# Side-chain choices for a nanobody against an ImmA/IrrE family metallo-endopeptidase

A phenylalanine sits one place from the end of the target chain, in a short loop beside a helical surface that mixes hydrophobic and polar side chains. The target is an ImmA/IrrE family metallo-endopeptidase from Mogibacterium, possibly a single domain of the full protein, and the binder is a nanobody (VHH). Binding was never measured, so every structure and outcome described here is a computed prediction.

Target sequence: MTRYEKLLAEYEDRVSVYERPSLIDGFIIDDCILINTHLTESEKLCILAEELGHYETSVGDLTFLDSIPKLKQEYRARKWGIEKICPYSTIQTAISNGCSNVYELSEELDLSVNFLNEALRYYNFI

Starting nanobody: EVQLVESGGGVVQPGGSLRLSCVASRIDFEMSMAAWYRQTPGNQRDWLATILRNGNAFYADSVKGRFTVSRDNAKNTVYLQMNSLRPEDTALYYCRDFNGNYWGQGTLVTVSS

In silico complex, binder last:
Amino acid sequence: MTRYEKLLAEYEDRVSVYERPSLIDGFIIDDCILINTHLTESEKLCILAEELGHYETSVGDLTFLDSIPKLKQEYRARKWGIEKICPYSTIQTAISNGCSNVYELSEELDLSVNFLNEALRYYNFI
Amino acid sequence: EVQLVESGGGVVQPGGSLRLSCVASRIDFEMSMAAWYRQTPGNQRDWLATILRNGNAFYADSVKGRFTVSRDNAKNTVYLQMNSLRPEDTALYYCRDFNGNYWGQGTLVTVSS
């Protein structure tokens, strides 16, 4: 199973995920996630993690969520997605194995370059 | 693409110390995540240490406790402090930045009595 398929399976009883042609990479409404079917597997994984971040950071705290700006809500979701599929220790291990640029990390971790740059900045690696 | 320039190599006795420097060849290049490697003839380059933009560092087991990587962001320079040097540390030492794709000439460290 790919990393994307494993993450889908983990959430199969909590969210419904649909793959369709789309002008945007993905979105979530309530517990339904749509992912653009034209994305690569690593891109789908990264988008799914981001959308699950919205799911996880909005569940059980709707009053608090309504009280914070949209940009902060996006940050909370993005933080969750990064930590879910690209933990700090995973990047540390890849660096210790000799990865020294984003393309080597992308290949080692099977994550998109855009997602990895965001994760590296989040963790202050770059 | 930016080339890094290594310096500070030389001949030192076993147990001695040496500090290597790594600077960018272009003044407009800001270093981010940087790593040190070494190579002996006929072998692949061995990763030694990596330093993040924030100053946190990672080390190969073979040099942990003896080597320290550091940086001075005001000078856009990365350093490798090598202590307790051994003959097996004799090698050509290279640095590489996260955004750089070229190996420079390296700087030679020779540890012998």

Residues are numbered sequentially along each chain, without an antibody numbering scheme. In the starting model, the binder's CDR2 met the end of the target chain: L52 lay against target F125, while R53 formed a backbone hydrogen bond with F125 and touched target I126. Along a target helix, binder F58 contacted Q92, binder M33 and T50 contacted I95, and framework residue W47 rested on S96.

From CDR3, binder R96 made a hydrogen bond to target S100 and a salt bridge with target E104. Binder F98 lay among target S100, N101, V102, L120 and I126. Each trial made a mutation in the working design, meaning the best design up to that point, and was compared with it.

## 1. N54R

The CDR2 mutation N54R was predicted to impair binding. The original asparagine had only grazed target N124, and with arginine the model could not place the nanobody reliably, so there were no new contacts to interpret. A long, charged side chain may have been hard to accommodate beside the target's terminal loop. The mutation was dropped.

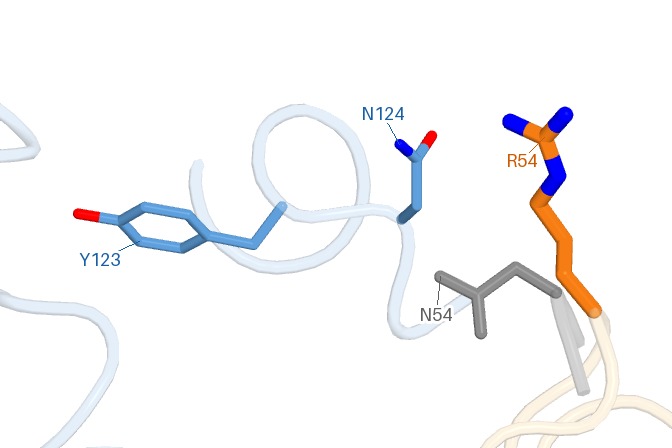
N54R beside target Y123 and N124, with the old side chain in gray, the new one in orange and the target's residues in blue. Dashes in these pictures mark polar contacts in a single prediction; the discussion ignores those that don't recur across predictions.

## 2. N54V

At the same position, N54V left predicted affinity about the same. Valine brushed target N124 as lightly as asparagine had. Taken with the arginine result, this suggested that the position could accept a compact side chain, polar or not, more readily than a long cationic one. The working design kept N54.

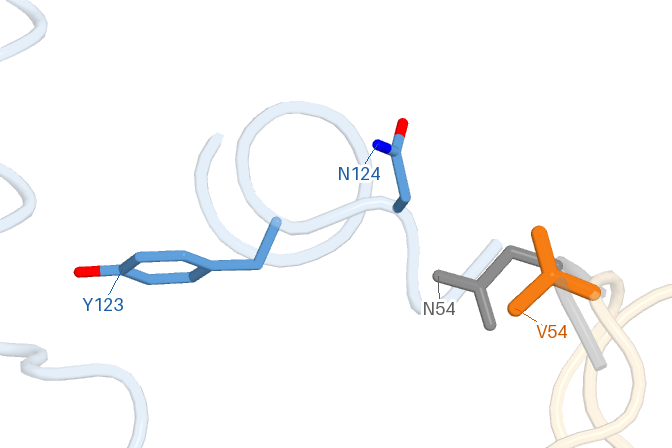
N54V with target Y123 and N124.

## 3. M33I

M33I, in CDR1, was disfavored by the calculation. Methionine had rested against target I95, whereas the isoleucine variant gave no trustworthy binding geometry. Both residues are hydrophobic, but methionine is slender and flexible, and isoleucine branches next to the backbone. That difference in reach and shape may have mattered against I95, and M33 was retained.

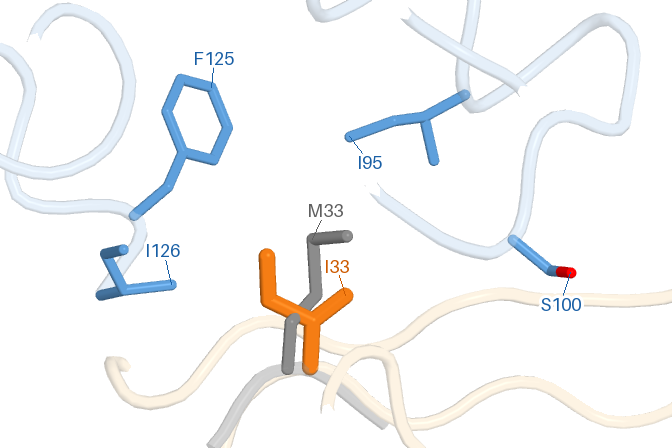
M33I with target I95, S100, F125 and I126.

## 4. N101D

For N101D in the binder's CDR3, the predicted effect was neutral. The binder's asparagine had made marginal contact with the target's N101, which happens to share its number, and the aspartate made no consistent contact with the target. A residue so peripheral probably had little to gain or lose from a negative charge. The working design was unchanged.

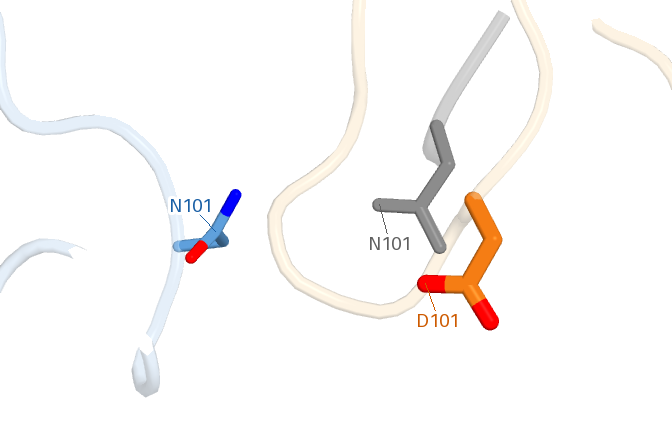
The binder mutation N101D and the target's own N101.

## 5. F98I

With F98I in CDR3, predicted affinity decreased. Phenylalanine had reached from the target loop residues S100 and N101 across the hydrophobic side chains of V102, L120 and I126. The isoleucine variant could not be docked with confidence, so the contacts did not reveal what it lacked. Keeping the position hydrophobic was apparently not enough in this design, and F98 stayed.

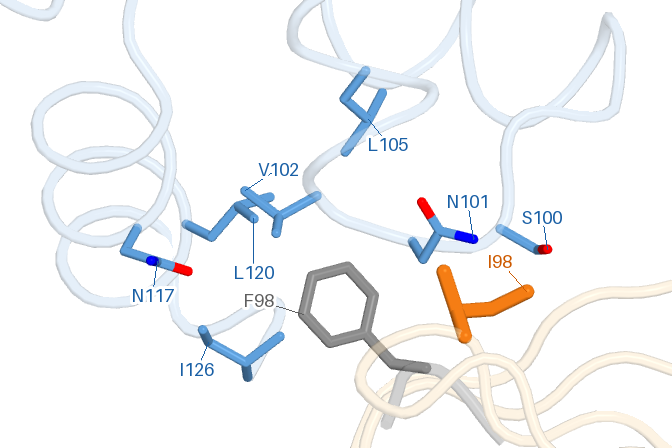
F98I, laid onto the earlier design's pose, with target residues including S100, N101, V102, L120 and I126.

## 6. F58L

The CDR2 mutation F58L had a negative predicted effect. The phenylalanine ring had lain against Q92 on the target helix, and with leucine the placement of the nanobody became uncertain. An aromatic ring offers a broad, flat face to a glutamine side chain, which the smaller, branched leucine may have been unable to reproduce. The mutation was not kept.

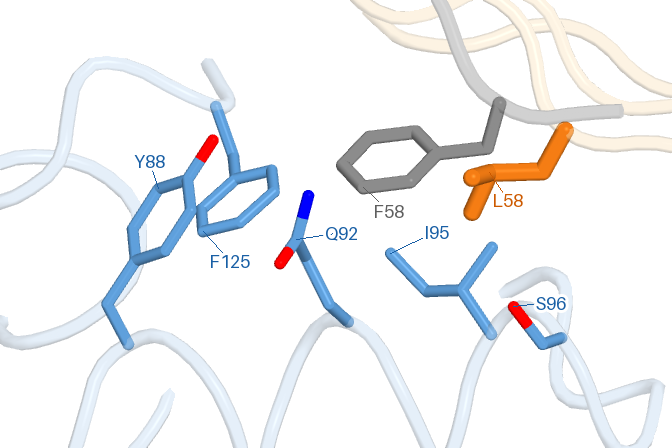
F58L with target Y88, Q92, I95, S96 and F125.

## 7. L52Y

L52Y, also in CDR2, was predicted to impair binding. Leucine had been in contact with target F125, but the tyrosine variant yielded no dependable model of the complex. Pairing one aromatic ring with another can be favorable, provided that there is room for both. Here the larger side chain may have crowded the target's terminal loop, and the starting sequence remained the working design.

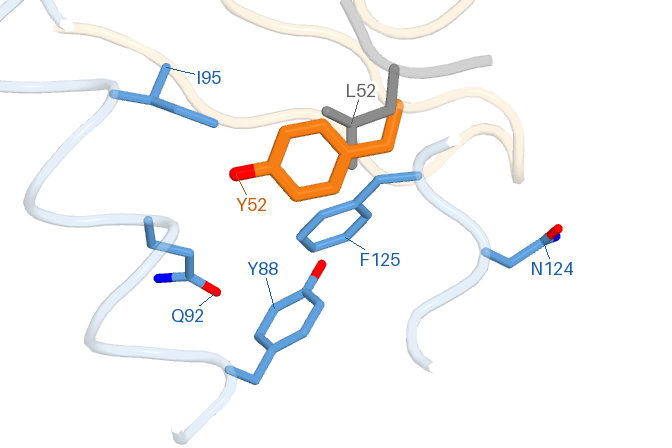
L52Y with target Y88, Q92, I95, N124 and F125.

## 8. L52V

L52V was predicted to improve binding by a large margin. Valine preserved the contact with target F125, and the new interactions appeared around it. Binder N54 formed a backbone-to-backbone hydrogen bond with target N124, binder S32 met target I126, and binder M33 reached target S100.

A plausible reading was that the shorter side chain let CDR1 and CDR2 settle closer to the target while still giving F125 a hydrophobic partner. This also fitted the tyrosine result, since predicted affinity at this position rose as the side chain shrank from tyrosine to leucine to valine. L52V was carried into the working design.

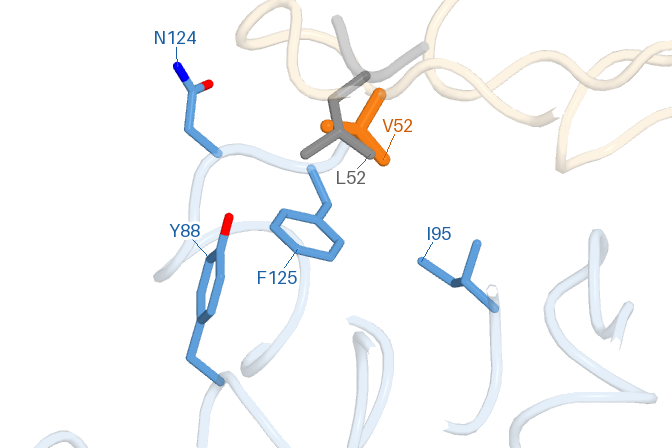
L52V with target Y88, I95, N124 and F125.

## 9. F98L

In the design carrying V52, the predicted effect of F98L was negative. Leucine touched the same target residues as phenylalanine, namely N101, V102, L120 and I126, and its backbone added a hydrogen bond with that of V102. These contacts did not explain the decline, a reminder that having the same neighbors does not guarantee an equally good fit. F98 was retained.

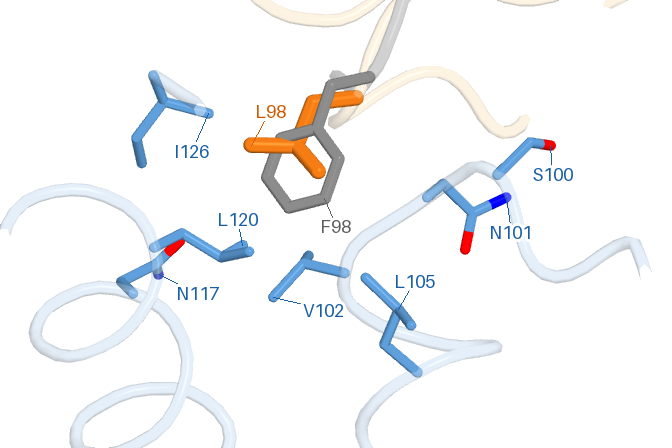
F98L with target residues including N101, V102, L120 and I126.

## 10. F58I

F58I was strongly disfavored by the calculation. In the working design, the phenylalanine now lay against both Q92 and I95 of the target, while the isoleucine variant had no reliably defined position on the target. With leucine and isoleucine both disfavored, the likely lesson was that this stretch of helix suited a flat ring better than a branched aliphatic group. The mutation was discarded.

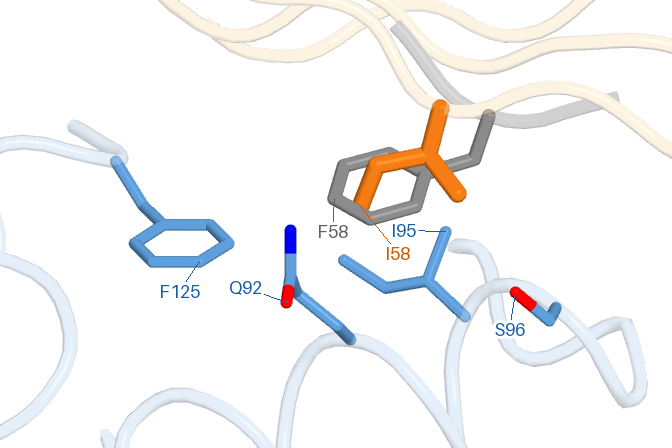
F58I with target Q92, I95, S96 and F125.

## 11. F58Y

With F58Y, predicted affinity increased. Tyrosine kept the ring's contacts with target Q92 and I95 and added a hydrogen bond to Q92. Elsewhere in CDR2, binder R53 gained a contact with target N124.

Tyrosine preserves the shape that the aliphatic replacements had removed, and its hydroxyl can pair with a glutamine amide. That combination probably suited a helix presenting polar and hydrophobic residues side by side. The working design became L52V/F58Y.

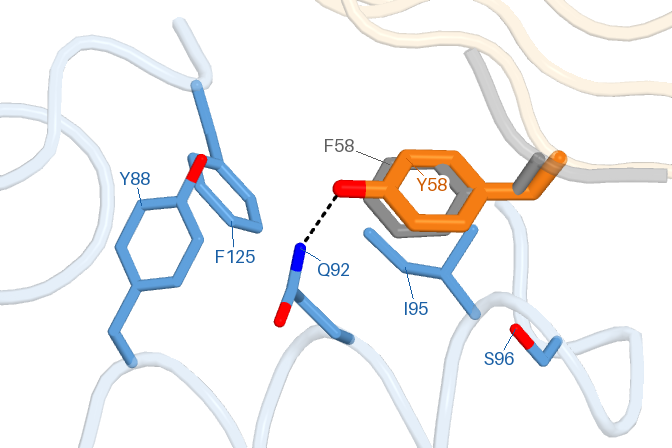
F58Y with target Y88, Q92, I95, S96 and F125.

## 12. F98V

F98V produced little change in predicted affinity. Phenylalanine had contacted target S100, N101, V102, L105, L120 and I126 in this design. Valine kept N101, V102 and I126 and gained a backbone hydrogen bond with V102, while binder N54 lost its packing against target N124.

The contacts did not explain why valine was tolerated when isoleucine and leucine had been disfavored, although each was tested in a different working design. The result did show that the calculation did not strictly require a ring here. F98 remained in place.

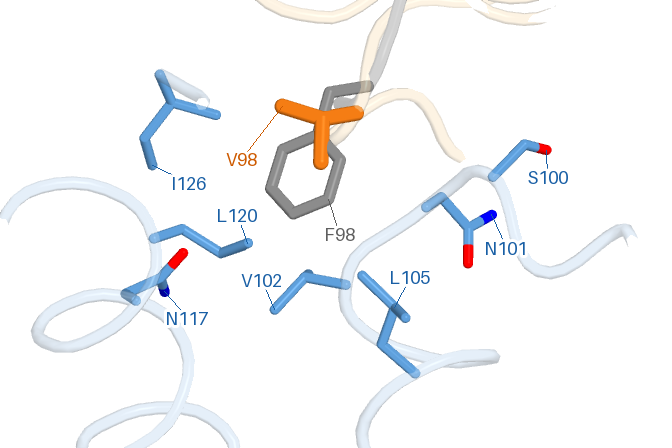
F98V with target S100, N101, V102, L105, N117, L120 and I126.

## 13. A35Q

A35Q, in CDR1, was predicted to impair binding severely. Alanine had only skimmed target S100, whereas glutamine pressed against it and formed a hydrogen bond to its backbone. At the same time, binder M33 lost its contact with S100.

The larger polar side chain may have disturbed the fit around this target loop, at a cost that the new hydrogen bond could not repay. The working design kept A35.

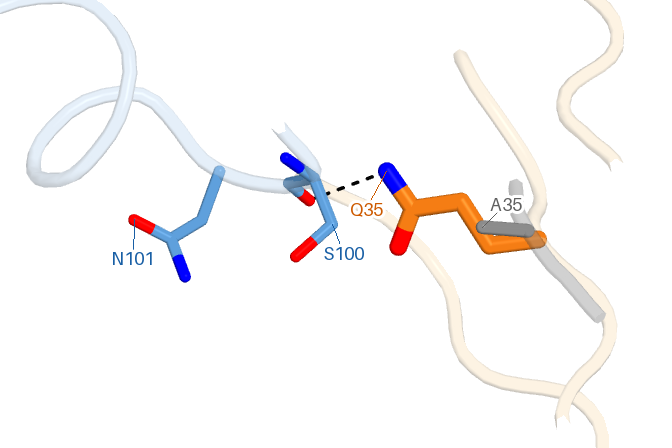
A35Q with target S100 and N101.

## 14. N56D

The calculation neither favored nor disfavored N56D in CDR2. Asparagine and aspartate each formed a hydrogen bond to target Y88, consistent with both having an oxygen that can accept a bond from a tyrosine hydroxyl. Binder F98 also gained a backbone hydrogen bond with target V102, without any clear predicted benefit. The mutation was not adopted.

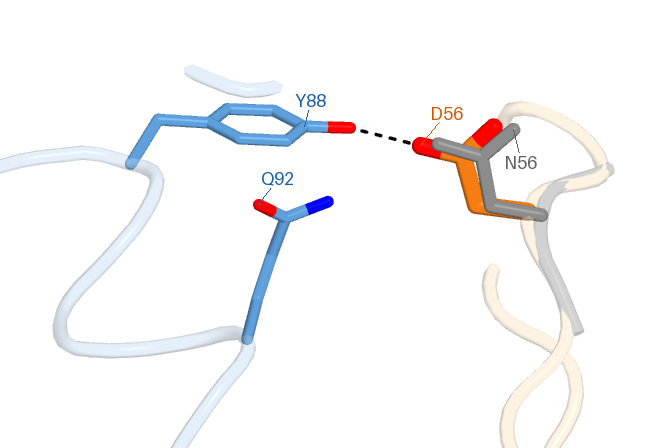
N56D with target Y88 and Q92.

## 15. F98Y

For F98Y, the predicted effect was positive. Tyrosine gave up the contact with target S100 but preserved those with N101, V102, L105, L120 and I126. It also formed a side-chain hydrogen bond to target N117 and a backbone hydrogen bond with V102.

The backbone bond had appeared with leucine and valine as well, without improving either variant, so it was unlikely to account for the gain alone. The more probable source was the bond to N117, made while the ring still covered the hydrophobic patch. F98Y joined the working design.

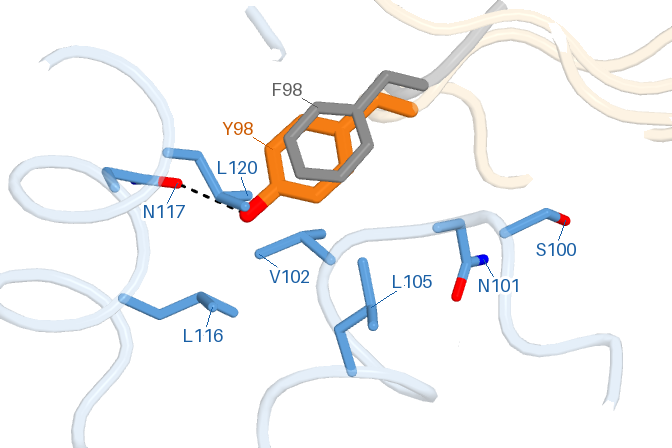
F98Y with target S100, N101, V102, L105, L116, N117 and L120.

## 16. Y98W

Y98W lowered predicted affinity. Tryptophan still touched target N101, V102, L120 and I126, but it lost the contact with L105 and the hydrogen bonds to N117 and V102. Binder M33 gained a contact with target I126, while binder N54 lost a hydrogen bond to the backbone of target Y123 and binder R96 lost contact with target N101.

The bulkier indole, which lacks tyrosine's hydroxyl, seemed to fit differently and to shift the surrounding interface. Y98 was kept.

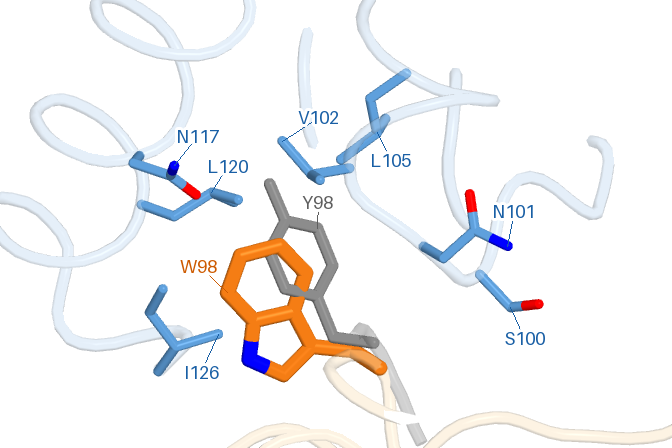
Y98W with target S100, N101, V102, L105, N117, L120 and I126.

## The resulting design

The best design overall was L52V/F58Y/F98Y. It was predicted to bind far better than the starting nanobody, and its interface was modelled with confidence.

Final sequence: EVQLVESGGGVVQPGGSLRLSCVASRIDFEMSMAAWYRQTPGNQRDWLATIVRNGNAYYADSVKGRFTVSRDNAKNTVYLQMNSLRPEDTALYYCRDYNGNYWGQGTLVTVSS

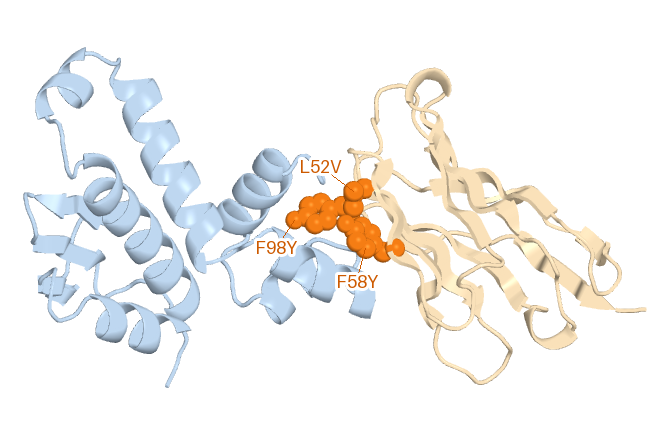
The whole final complex, with the target in pale blue, the binder in pale orange and the side chains that differ from the start as orange spheres.

## What this target asks of a binder

The predictions favored a small hydrophobic residue, valine, at binder position 52 against target F125, with neighboring R53 and N54 hydrogen bonding to the backbone of the target's terminal loop. They favored tyrosine at binder positions 58 and 98, where a ring could cover hydrophobic surface while a hydroxyl reached an amide. Y58 lay on target I95 and bonded to Q92, and Y98 lay on target V102, L105, L120 and I126 and bonded to N117.

Around these positions, methionine was preferred to isoleucine at binder position 33 against target I95, and either asparagine or aspartate at 56 served target Y88. The final model also included the salt bridge from binder R96 to target E104, a hydrogen bond from binder Y37 to target S100, and contacts from binder S32, W47 and T50, although none of these residues was varied.

The calculations argued against enlarging binder A35 to glutamine, L52 to tyrosine or N54 to arginine. They also disfavored leucine or isoleucine at 58 and 98, and tryptophan at 98. Overall, the predictions favored compact side chains at 35 and 52, close to the target's loops, and tyrosine where a hydrophobic surface had a polar partner at its edge.